The target is the bromodomain of human bromodomain testis-specific protein: VKVTEQLRHCSEILKEMLAKKHFSYAWPFYNPVDVNALGLHNYYDVVKNPMDLGTIKEKMDNQEYKDAYKFAADVRLMFMNCYKYNPPDHEVVTMARMLQDVFETHFSKI

The starting antibody Fv, numbered sequentially along each chain: VH: QVQLQESGPGLVKPSQTLSLTCSFSGFSLTSMFIAVGWIRQPSGKGLEWLAHIYGSDRKVYNPSLKSRLTISKDTSKNQVSLKITSVTAADTAVYFCARFLLLKAYVDSWGQGTLVTVSS VL: DIQMTQSTSSLSASVGDRVTITCRASQSDRYFINWYQQKPGKAVKLLIYWTDDLESGVPSRFSGSGSGTDYTLTISSLQQEDFATYFCQQMRDFRLTFGQGTKLEIK

Co-folded model of the target and the binder:
């Protein structure tokens, strides 16, 4: 399986994660966390490497991922940041789990 | 059937605290995905979101007004309250109570609104 | 920090006209936008959600479209009851932002 074919498949997975059918739980991950707007003053003390779907989309469009595993690392970093920062009963953690299920299901087929 | 009804003072003097209460029926504010909150409209102007509170007690405030706003709920009474401190004439508006659905990212129910005038 | 701009504050039209109301988001962020109708003395009503989905009970003459930064609400054949103020709205970062509104008046 060629790297360029795998990356095209990753681009399709990203498109799926941004699709309207997943909007109800995906929207918190569309853009970088706005720490000032959300009042998250200790965010960068806990999360050293912020990541979001918008940044991943820009990196994909700019051909910054050399293989599928680099792409998956950023997607999983995004979810791990959410799980690390938030208490487990926060609604955004439930939304992250729902979106990660979509990602892992599709990525397992690569 | 979801209903929301605003209650407020009608008239408030400048520099005082404006207190508003929303009484609602047809649902309980217990879900982390459902919020009740406040949107205002000065006469002849647009809508400005102020704050909302989720069933989990998590609160979100308009950052431009946050230092003056306090939102709270009483789940057993199906009520949400808003306080706005240090009011001025700019706070004269119709105040709407509204139900926000987090998983839809929209407001699905609005009250009829209550006018609050800030005047000496 | 999303700004929603409705550049037209007032628009005159006649019954039967096709009317288009525009809304611009300050950045392209893949969020969907919603449209609301407000009539004097009435509760605000959701018309269109997620850019182009029609709320239950809303007449089919209403439609929404757009993507990126540019969005429109269209009324295909204006009726007497459609004279109102229309607001676009987006939720981002758990915050709600409304456009300034477009008042649709009888010509």
């Amino acid at each position: 399986v060629k790297v360029t074919e795998q990356l095209r498949h990753c681009s399709e997975i990203l498109k799926e994660m941004l699709a309207k059918k997943h909007f109800s739980y995906a929207w918190p991950f569309y853009n970088p966390v706005d720490v000032n707007a959300l009042g998250l003053h200790n965010y960068y003390d806990v999360v050293k490497n912020p990541m979001d779907l918008g940044t991943i989309k820009e990196k994909m469009d700019n051909q910054e991922y050399k293989d599928a595993y680099k792409f998956a690392a950023d997607v999983r970093l995004m979810f791990m940041n959410c799980y690390k920062y938030n208490p487990p009963d926060h609604e955004v953690v439930t939304m992250a789990r729902m979106l990660q299920d979509v990602f892992e299901t599709h990525f397992s087929k690569i | 059937q979801v209903q929301l009804q605003e209650s407020g003072p009608g008239l408030v003097k400048p520099s005082q605290t404006l207190s508003l209460t929303c009484s609602f029926s047809g649902f309980s504010l217990t879900s982390m995905f459902i919020a009740v909150g406040w949107i205002r409209q000065p006469s002849g102007k647009g809508l400005e979101w102020l704050a909302h509170i989720y069933g989990s007690d998590r609160k979100v405030y308009n950052p431009s007004l946050k230092s003056r706003l306090t939102i709270s709920k009483d789940t057993s009474k199906n009520q949400v309250s808003l306080k706005i401190t240090s009011v001025t004439a700019a706070d004269t508006a119709v105040y709407f109570c509204a139900r926000f659905l987090l998983l839809k990212a929209y407001v699905d129910s609005w009250g009829q609104g209550t006018l609050v005038t800030v005047s000496s | 920090d999303i700004q929603m701009t409705q550049s037209t504050s007032s628009l005159s039209a006649s019954v039967g006209d096709r009317v288009t109301i525009t809304c611009r988001a300050s950045q392209s962020d893949r969020y969907f936008i919603n449209w609301y109708q407000q009539k004097p003395g009435k509760a605000v009503k959701l018309l269109i959600y997620w850019t182009d989905d029609l709320e239950s009970g809303v007449p089919s003459r209403f439609s929404g479209s757009g993507s990126g930064t540019d969005y429109t609400l269209t009324i295909s054949s204006l009726q007497q009851e459609d004279f109102a103020t229309y607001f676009c709205q987006q939720m981002r970062d758990f915050r709600l932002t409304f456009g300034q509104g477009t008042k649709l008046e009888i010509k």

All structures and effects described here are computed predictions, and none has been confirmed by experiment.

## Mutant 1: VL D29G + F32I

VL Asp29 grazes target Tyr30 and Asn31, while VL Phe32 rests against target Lys20 and Phe23. The modelled interface improves greatly, making this the best design so far. Ile32 packs against target Trp27 and Tyr30, and neighbouring VL Arg30 gains hydrogen bonds to target Leu18 and Asn31. A flexible glycine and a smaller hydrophobic residue may let the loop resettle, though their effects cannot be separated.

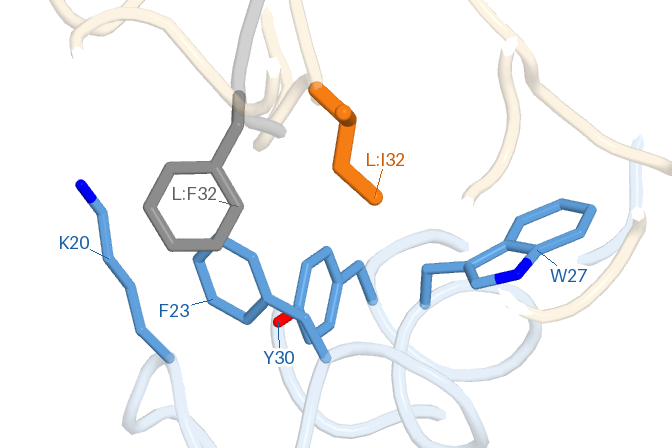
VL F32I, with the old side chain gray, the new one orange, and target Lys20, Phe23, Trp27 and Tyr30 blue. Here and below, any dashes link polar atoms that lie close in one sampled model; the discussion ignores those that don't recur across predictions.

## Mutant 2: VH M32S

VH Met32 lies against target Glu91. Predicted binding is essentially unchanged with serine, so methionine stays. Ser32 hardly reaches the glutamate, suggesting that this packing contributes little.

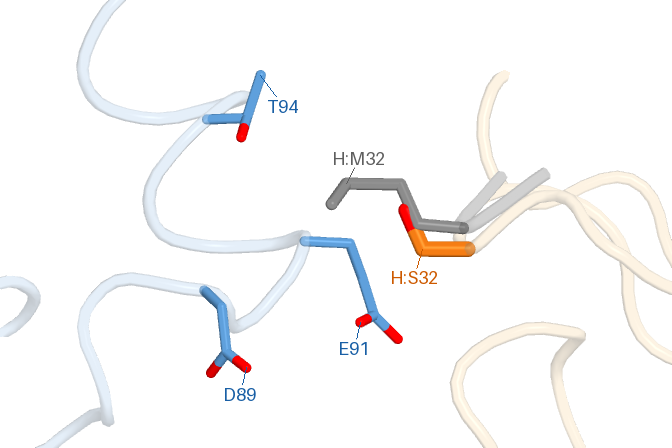
VH M32S near target Asp89, Glu91 and Thr94.

## Mutant 3: VH A105I + VL R30I

VH Ala105 touches target Trp27. VL Arg30 contacts target Leu18 and Tyr30 and hydrogen-bonds to Leu18 and Asn31. The modelled interface is about as good as before, and the pair is set aside. Ile105 additionally reaches target Phe23, while Ile30 keeps all but the Leu18 hydrogen bond. VH Leu102 loses its bond to target Trp27, so gains and losses may cancel.

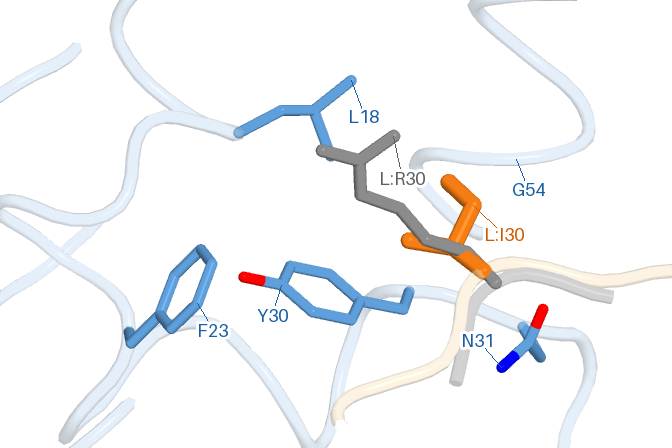
VL R30I near target Leu18, Tyr30 and Asn31.

## Mutant 4: VL R30Y + W50M

VL Arg30, beside target Leu18 and Tyr30, now changes along with VL Trp50, which covers target Phe23. The pair is predicted to weaken binding and is dropped. The new tyrosine trades target Leu18 for Gly54, and Met50 touches target Lys20 and Phe23. Losing either the Leu18 contact or the broad tryptophan ring could be responsible.

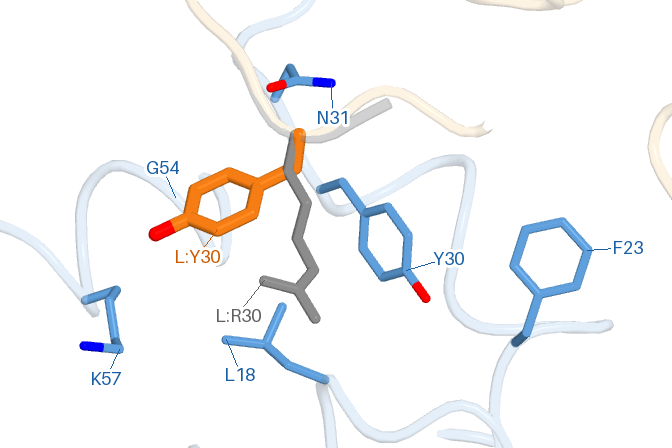
VL R30Y near target Leu18, Tyr30, Asn31 and Gly54.

## Mutant 5: VL R30I

Here only VL Arg30 changes, removing the side chain that bonds to the backbone of target Leu18. The modelled interface improves slightly, and R30I is carried forward. Isoleucine still meets target Leu18 and Tyr30, and its backbone still bonds to target Asn31. A compact hydrophobic group probably suits this nonpolar patch.

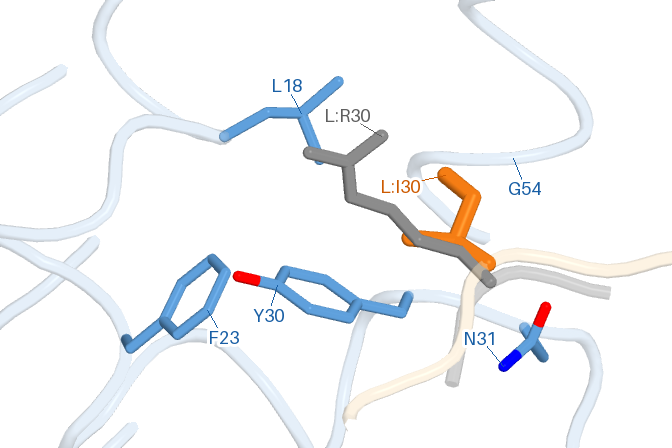
VL R30I beside target Leu18, Phe23, Tyr30 and Asn31.

## Mutant 6: VH V60Y + A105I

VH Val60 has no consistent target contact, and VH Ala105 touches target Trp27. Together the mutations are predicted to strengthen binding slightly, and both are kept. Tyr60 reaches target Leu38, while Ile105 spans target Phe23 and Trp27. This design differs from mutant 3 only by V60Y, which points to the longer reach of tyrosine as the benefit.

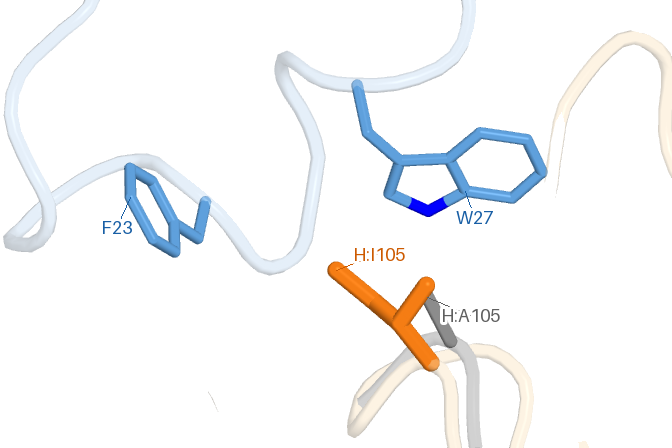
VH A105I near target Phe23 and Trp27.

## Mutant 7: VH S56N + VL R92Y

VH Ser56 skims target Glu91, and VL Arg92 leans on target Asn31. The modelled interface deteriorates sharply, so neither mutation is kept. Yet Asn56 hydrogen-bonds to target Glu91, and Tyr92 to the target backbone at Pro32 and Asp34. These contacts do not explain the decline, and they show that extra hydrogen bonds guarantee nothing.

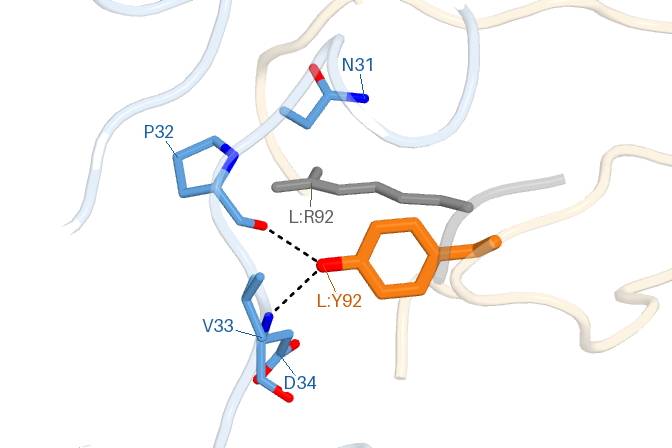
VL R92Y near target Asn31, Pro32 and Asp34.

## Mutant 8: VH F100I

VH Phe100, in CDR-H3, makes no lasting contact with the target. Isoleucine here is predicted to improve binding and joins the best design so far. It also stays clear of the target, but VH Leu102 regains its backbone hydrogen bond to target Trp27. The effect is probably indirect, through the shape of the loop.

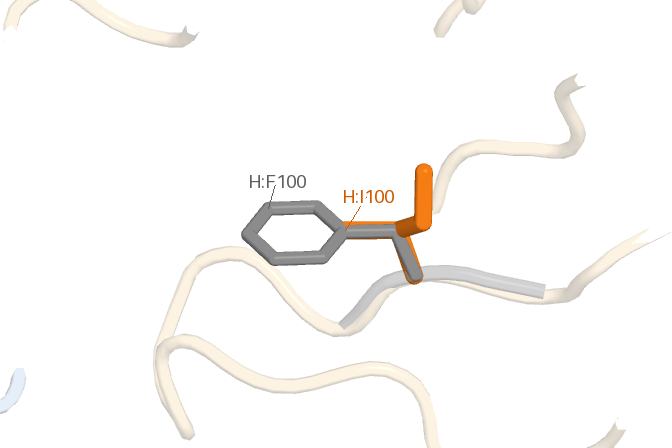
VH F100I, with no target residue close enough to show.

## Mutant 9: VL I30Y + R92Y

VL Ile30 sits against target Leu18 and Tyr30, and VL Arg92 against target Asn31. The two tyrosines are predicted to impair binding and are discarded. VL Tyr30 leaves target Leu18 for Gly54 and Lys57, while Tyr92 bonds to the backbone of target Pro32. The lost Leu18 contact echoes mutant 4, although neither mutant isolates it.

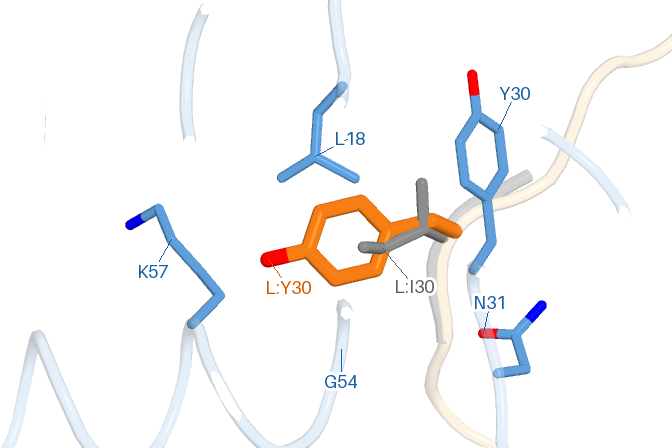
VL I30Y near target Leu18, Tyr30, Gly54 and Lys57.

## Mutant 10: VH I105D

VH Ile105 packs against target Phe23 and Trp27. With aspartate the modelled interface deteriorates severely, so isoleucine remains. Asp105 retains only the Trp27 contact, and placing a charge against this aromatic surface is probably costly.

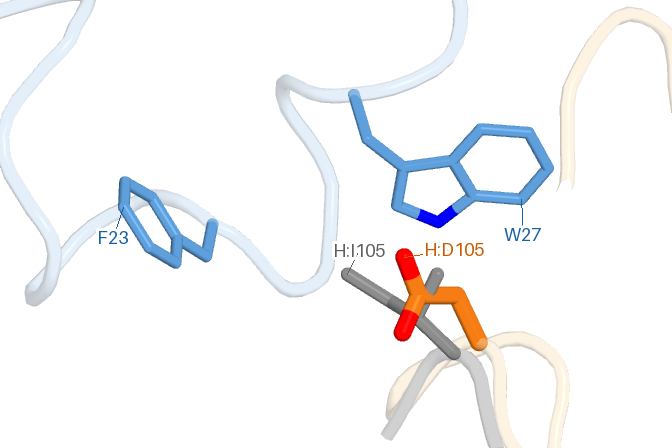
VH I105D near target Phe23 and Trp27.

## Mutant 11: VL D93H

VL Asp93 touches target Leu38 and Asp34, bonding to the latter's backbone despite their like charges. Histidine is predicted to weaken binding greatly and is not adopted. It preserves those contacts and removes the charge clash, but VH Tyr60 and Pro63 lose target Leu38 and Ala37, respectively. The larger ring may disturb the neighbouring fit.

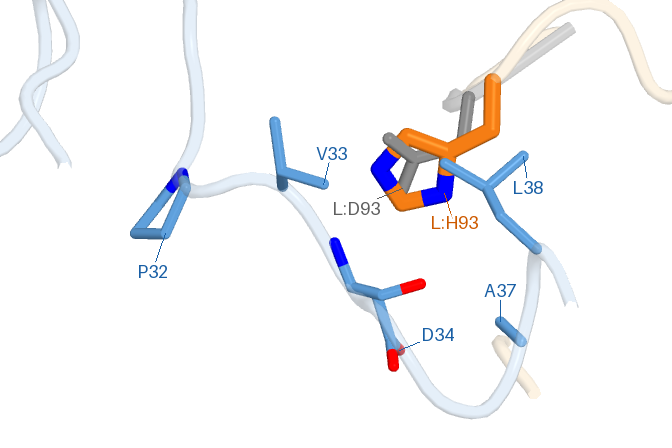
VL D93H near target Asp34, Ala37 and Leu38.

## Mutant 12: VH L103Q + VL R92F

VH Leu103 holds target Ser24 through packing and a backbone hydrogen bond, and VL Arg92 contacts target Asn31. A large deterioration of the modelled interface rules out the pair. Gln103 still touches the serine but loses the bond, while Phe92 meets target Asn31 and Asp34. The missing bond may matter, but either mutation could be responsible.

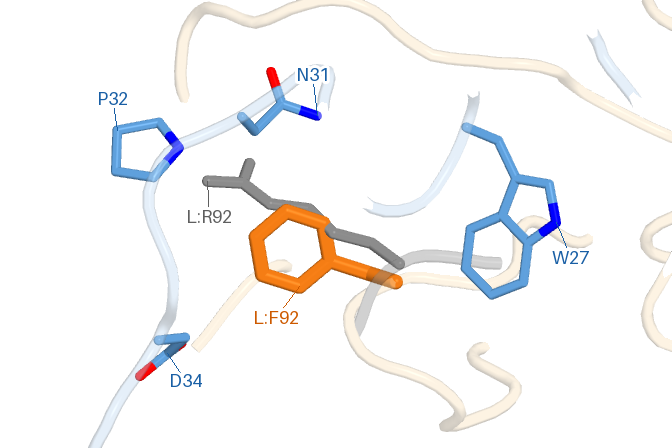
VL R92F near target Trp27, Asn31, Pro32 and Asp34.

## Mutant 13: VH K104L

VH Lys104, in CDR-H3, has no stable partner on the target. Leucine is predicted to impair binding severely, so lysine stays. Leu104 finds no partner either, but VH Leu103 loses its bond to target Ser24, and VH Arg58 its salt bridge to target Glu91. Lysine may help hold the loop in position.

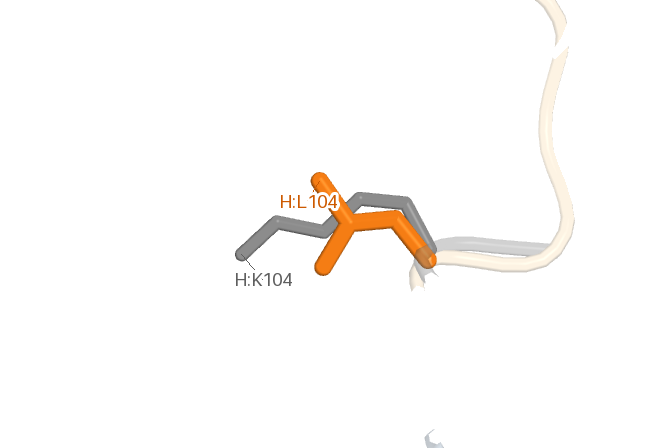
VH K104L, with no target residue close enough to show.

## Mutant 14: VL D53W + F94H

VL Asp53 forms a salt bridge with target Lys20, and VL Phe94 nestles among target Trp27, Pro28 and Val92. The modelled interface deteriorates, and both mutations are dropped. Trp53 touches the lysine without pairing its charge, while His94 shifts to target Leu38 and Glu91. Both the lost salt bridge and the lost hydrophobic packing are plausible causes.

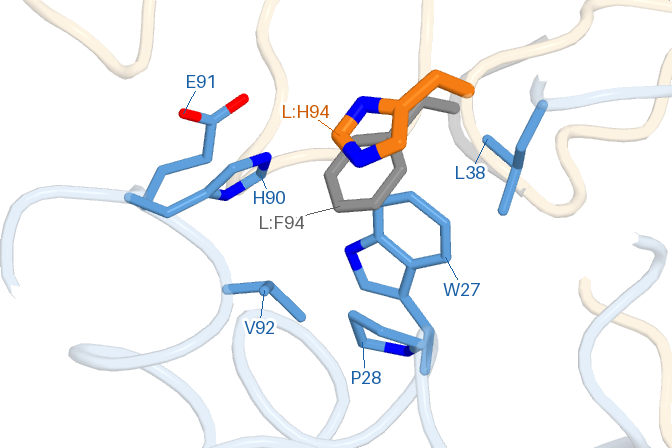
VL F94H near target Trp27, Pro28, Leu38, Glu91 and Val92.

## Mutant 15: VH Y54L

VH Tyr54, in CDR-H2, only brushes target Glu91. Leucine is predicted to strengthen binding and is carried forward. It packs against that glutamate, and VL Phe94 takes over contacts with target Glu91 and Met95 from VH Leu102. The smaller side chain may allow a closer fit.

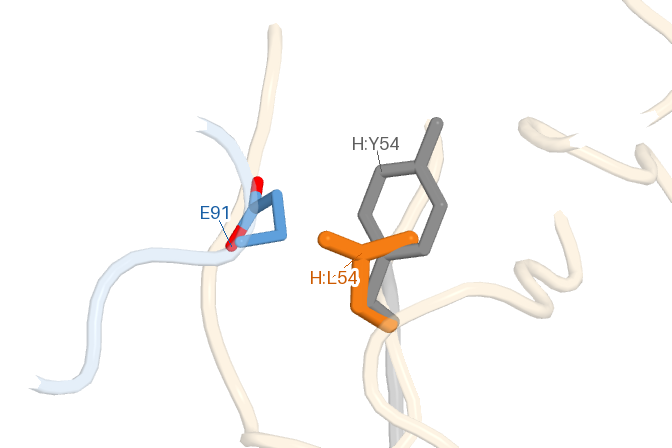
VH Y54L near target Glu91.

## Mutant 16: VL I32V

VL Ile32 now contacts target Phe23 and Tyr30. Valine leaves the modelled interface about level, so isoleucine is retained. Val32 reaches only Phe23, suggesting that the contact with target Tyr30 is dispensable here.

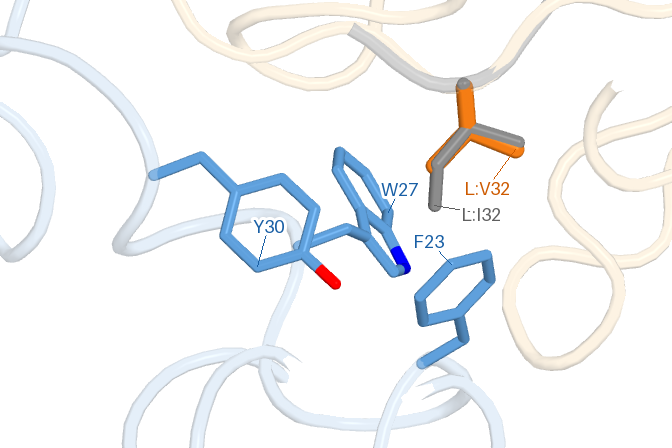
VL I32V near target Phe23, Trp27 and Tyr30.

## Mutant 17: VH M32I + VL R92Y

VH Met32 touches target Glu91, while VL Arg92 contacts target Asn31 and bonds to the backbone of Pro32. Predicted binding hardly changes, and the pair is not kept. Both replacements reproduce the old contacts, so tyrosine at VL position 92 seems tolerable in this setting.

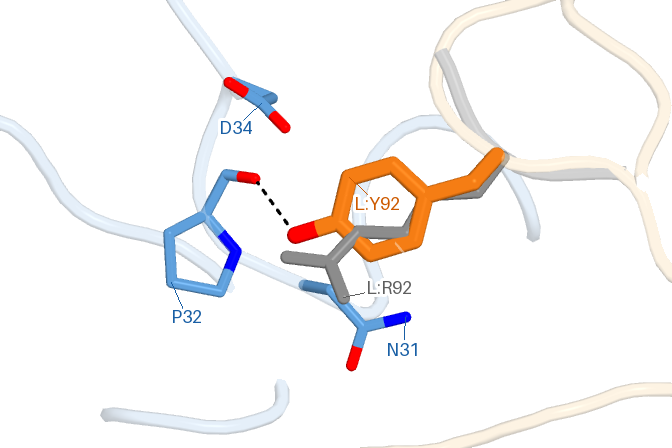
VL R92Y beside target Asn31, Pro32 and Asp34.

## The overall best design

Mutant 15 is the best overall, with a confidently modelled interface that improves greatly on the start. It carries VH Y54L + V60Y + F100I + A105I and VL D29G + R30I + F32I.

Its sequence: VH: QVQLQESGPGLVKPSQTLSLTCSFSGFSLTSMFIAVGWIRQPSGKGLEWLAHILGSDRKYYNPSLKSRLTISKDTSKNQVSLKITSVTAADTAVYFCARILLLKIYVDSWGQGTLVTVSS VL: DIQMTQSTSSLSASVGDRVTITCRASQSGIYIINWYQQKPGKAVKLLIYWTDDLESGVPSRFSGSGSGTDYTLTISSLQQEDFATYFCQQMRDFRLTFGQGTKLEIK

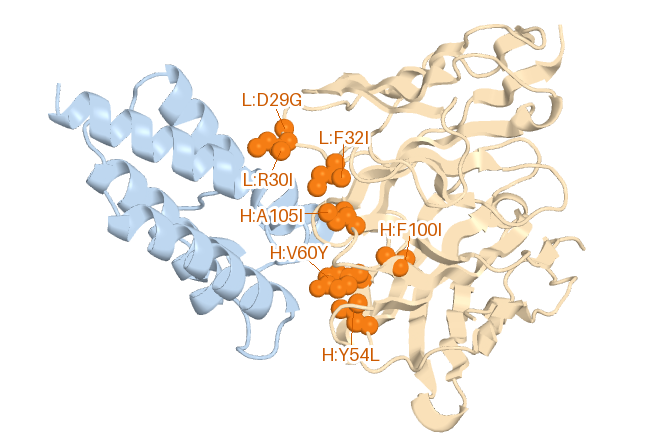
The final complex, with the target pale blue, the binder pale orange and the mutated side chains as orange spheres.

## What this target wants

The predictions favor hydrophobic side chains over target Leu18, Phe23, Trp27 and Tyr30. Compact aliphatic residues suit VL positions 30 and 32 and VH position 105, alongside the rings of VL Trp50 and Phe94. Around target Glu91 and Leu38, they favor VH Leu54 and Tyr60, while VH position 32 is permissive.

The best model also pairs VL Asp52 and Asp53 with target Lys20, and VH Arg58 with target Asp89 and Glu91. Its CDR-H3 backbone bonds to target Ser24 and Trp27, apparently supported by VH Ile100 and Lys104, neither of which steadily touches the target.

The predictions argue against VH I105D, VH K104L and VL D93H. Tyrosine at VL position 30 is also suspect, and aromatic residues at VL position 92 show no benefit, though both appear only in paired mutations. Overall, the models favor snug nonpolar packing and preserved loop geometry over simply adding hydrogen bonds or removing a charge clash.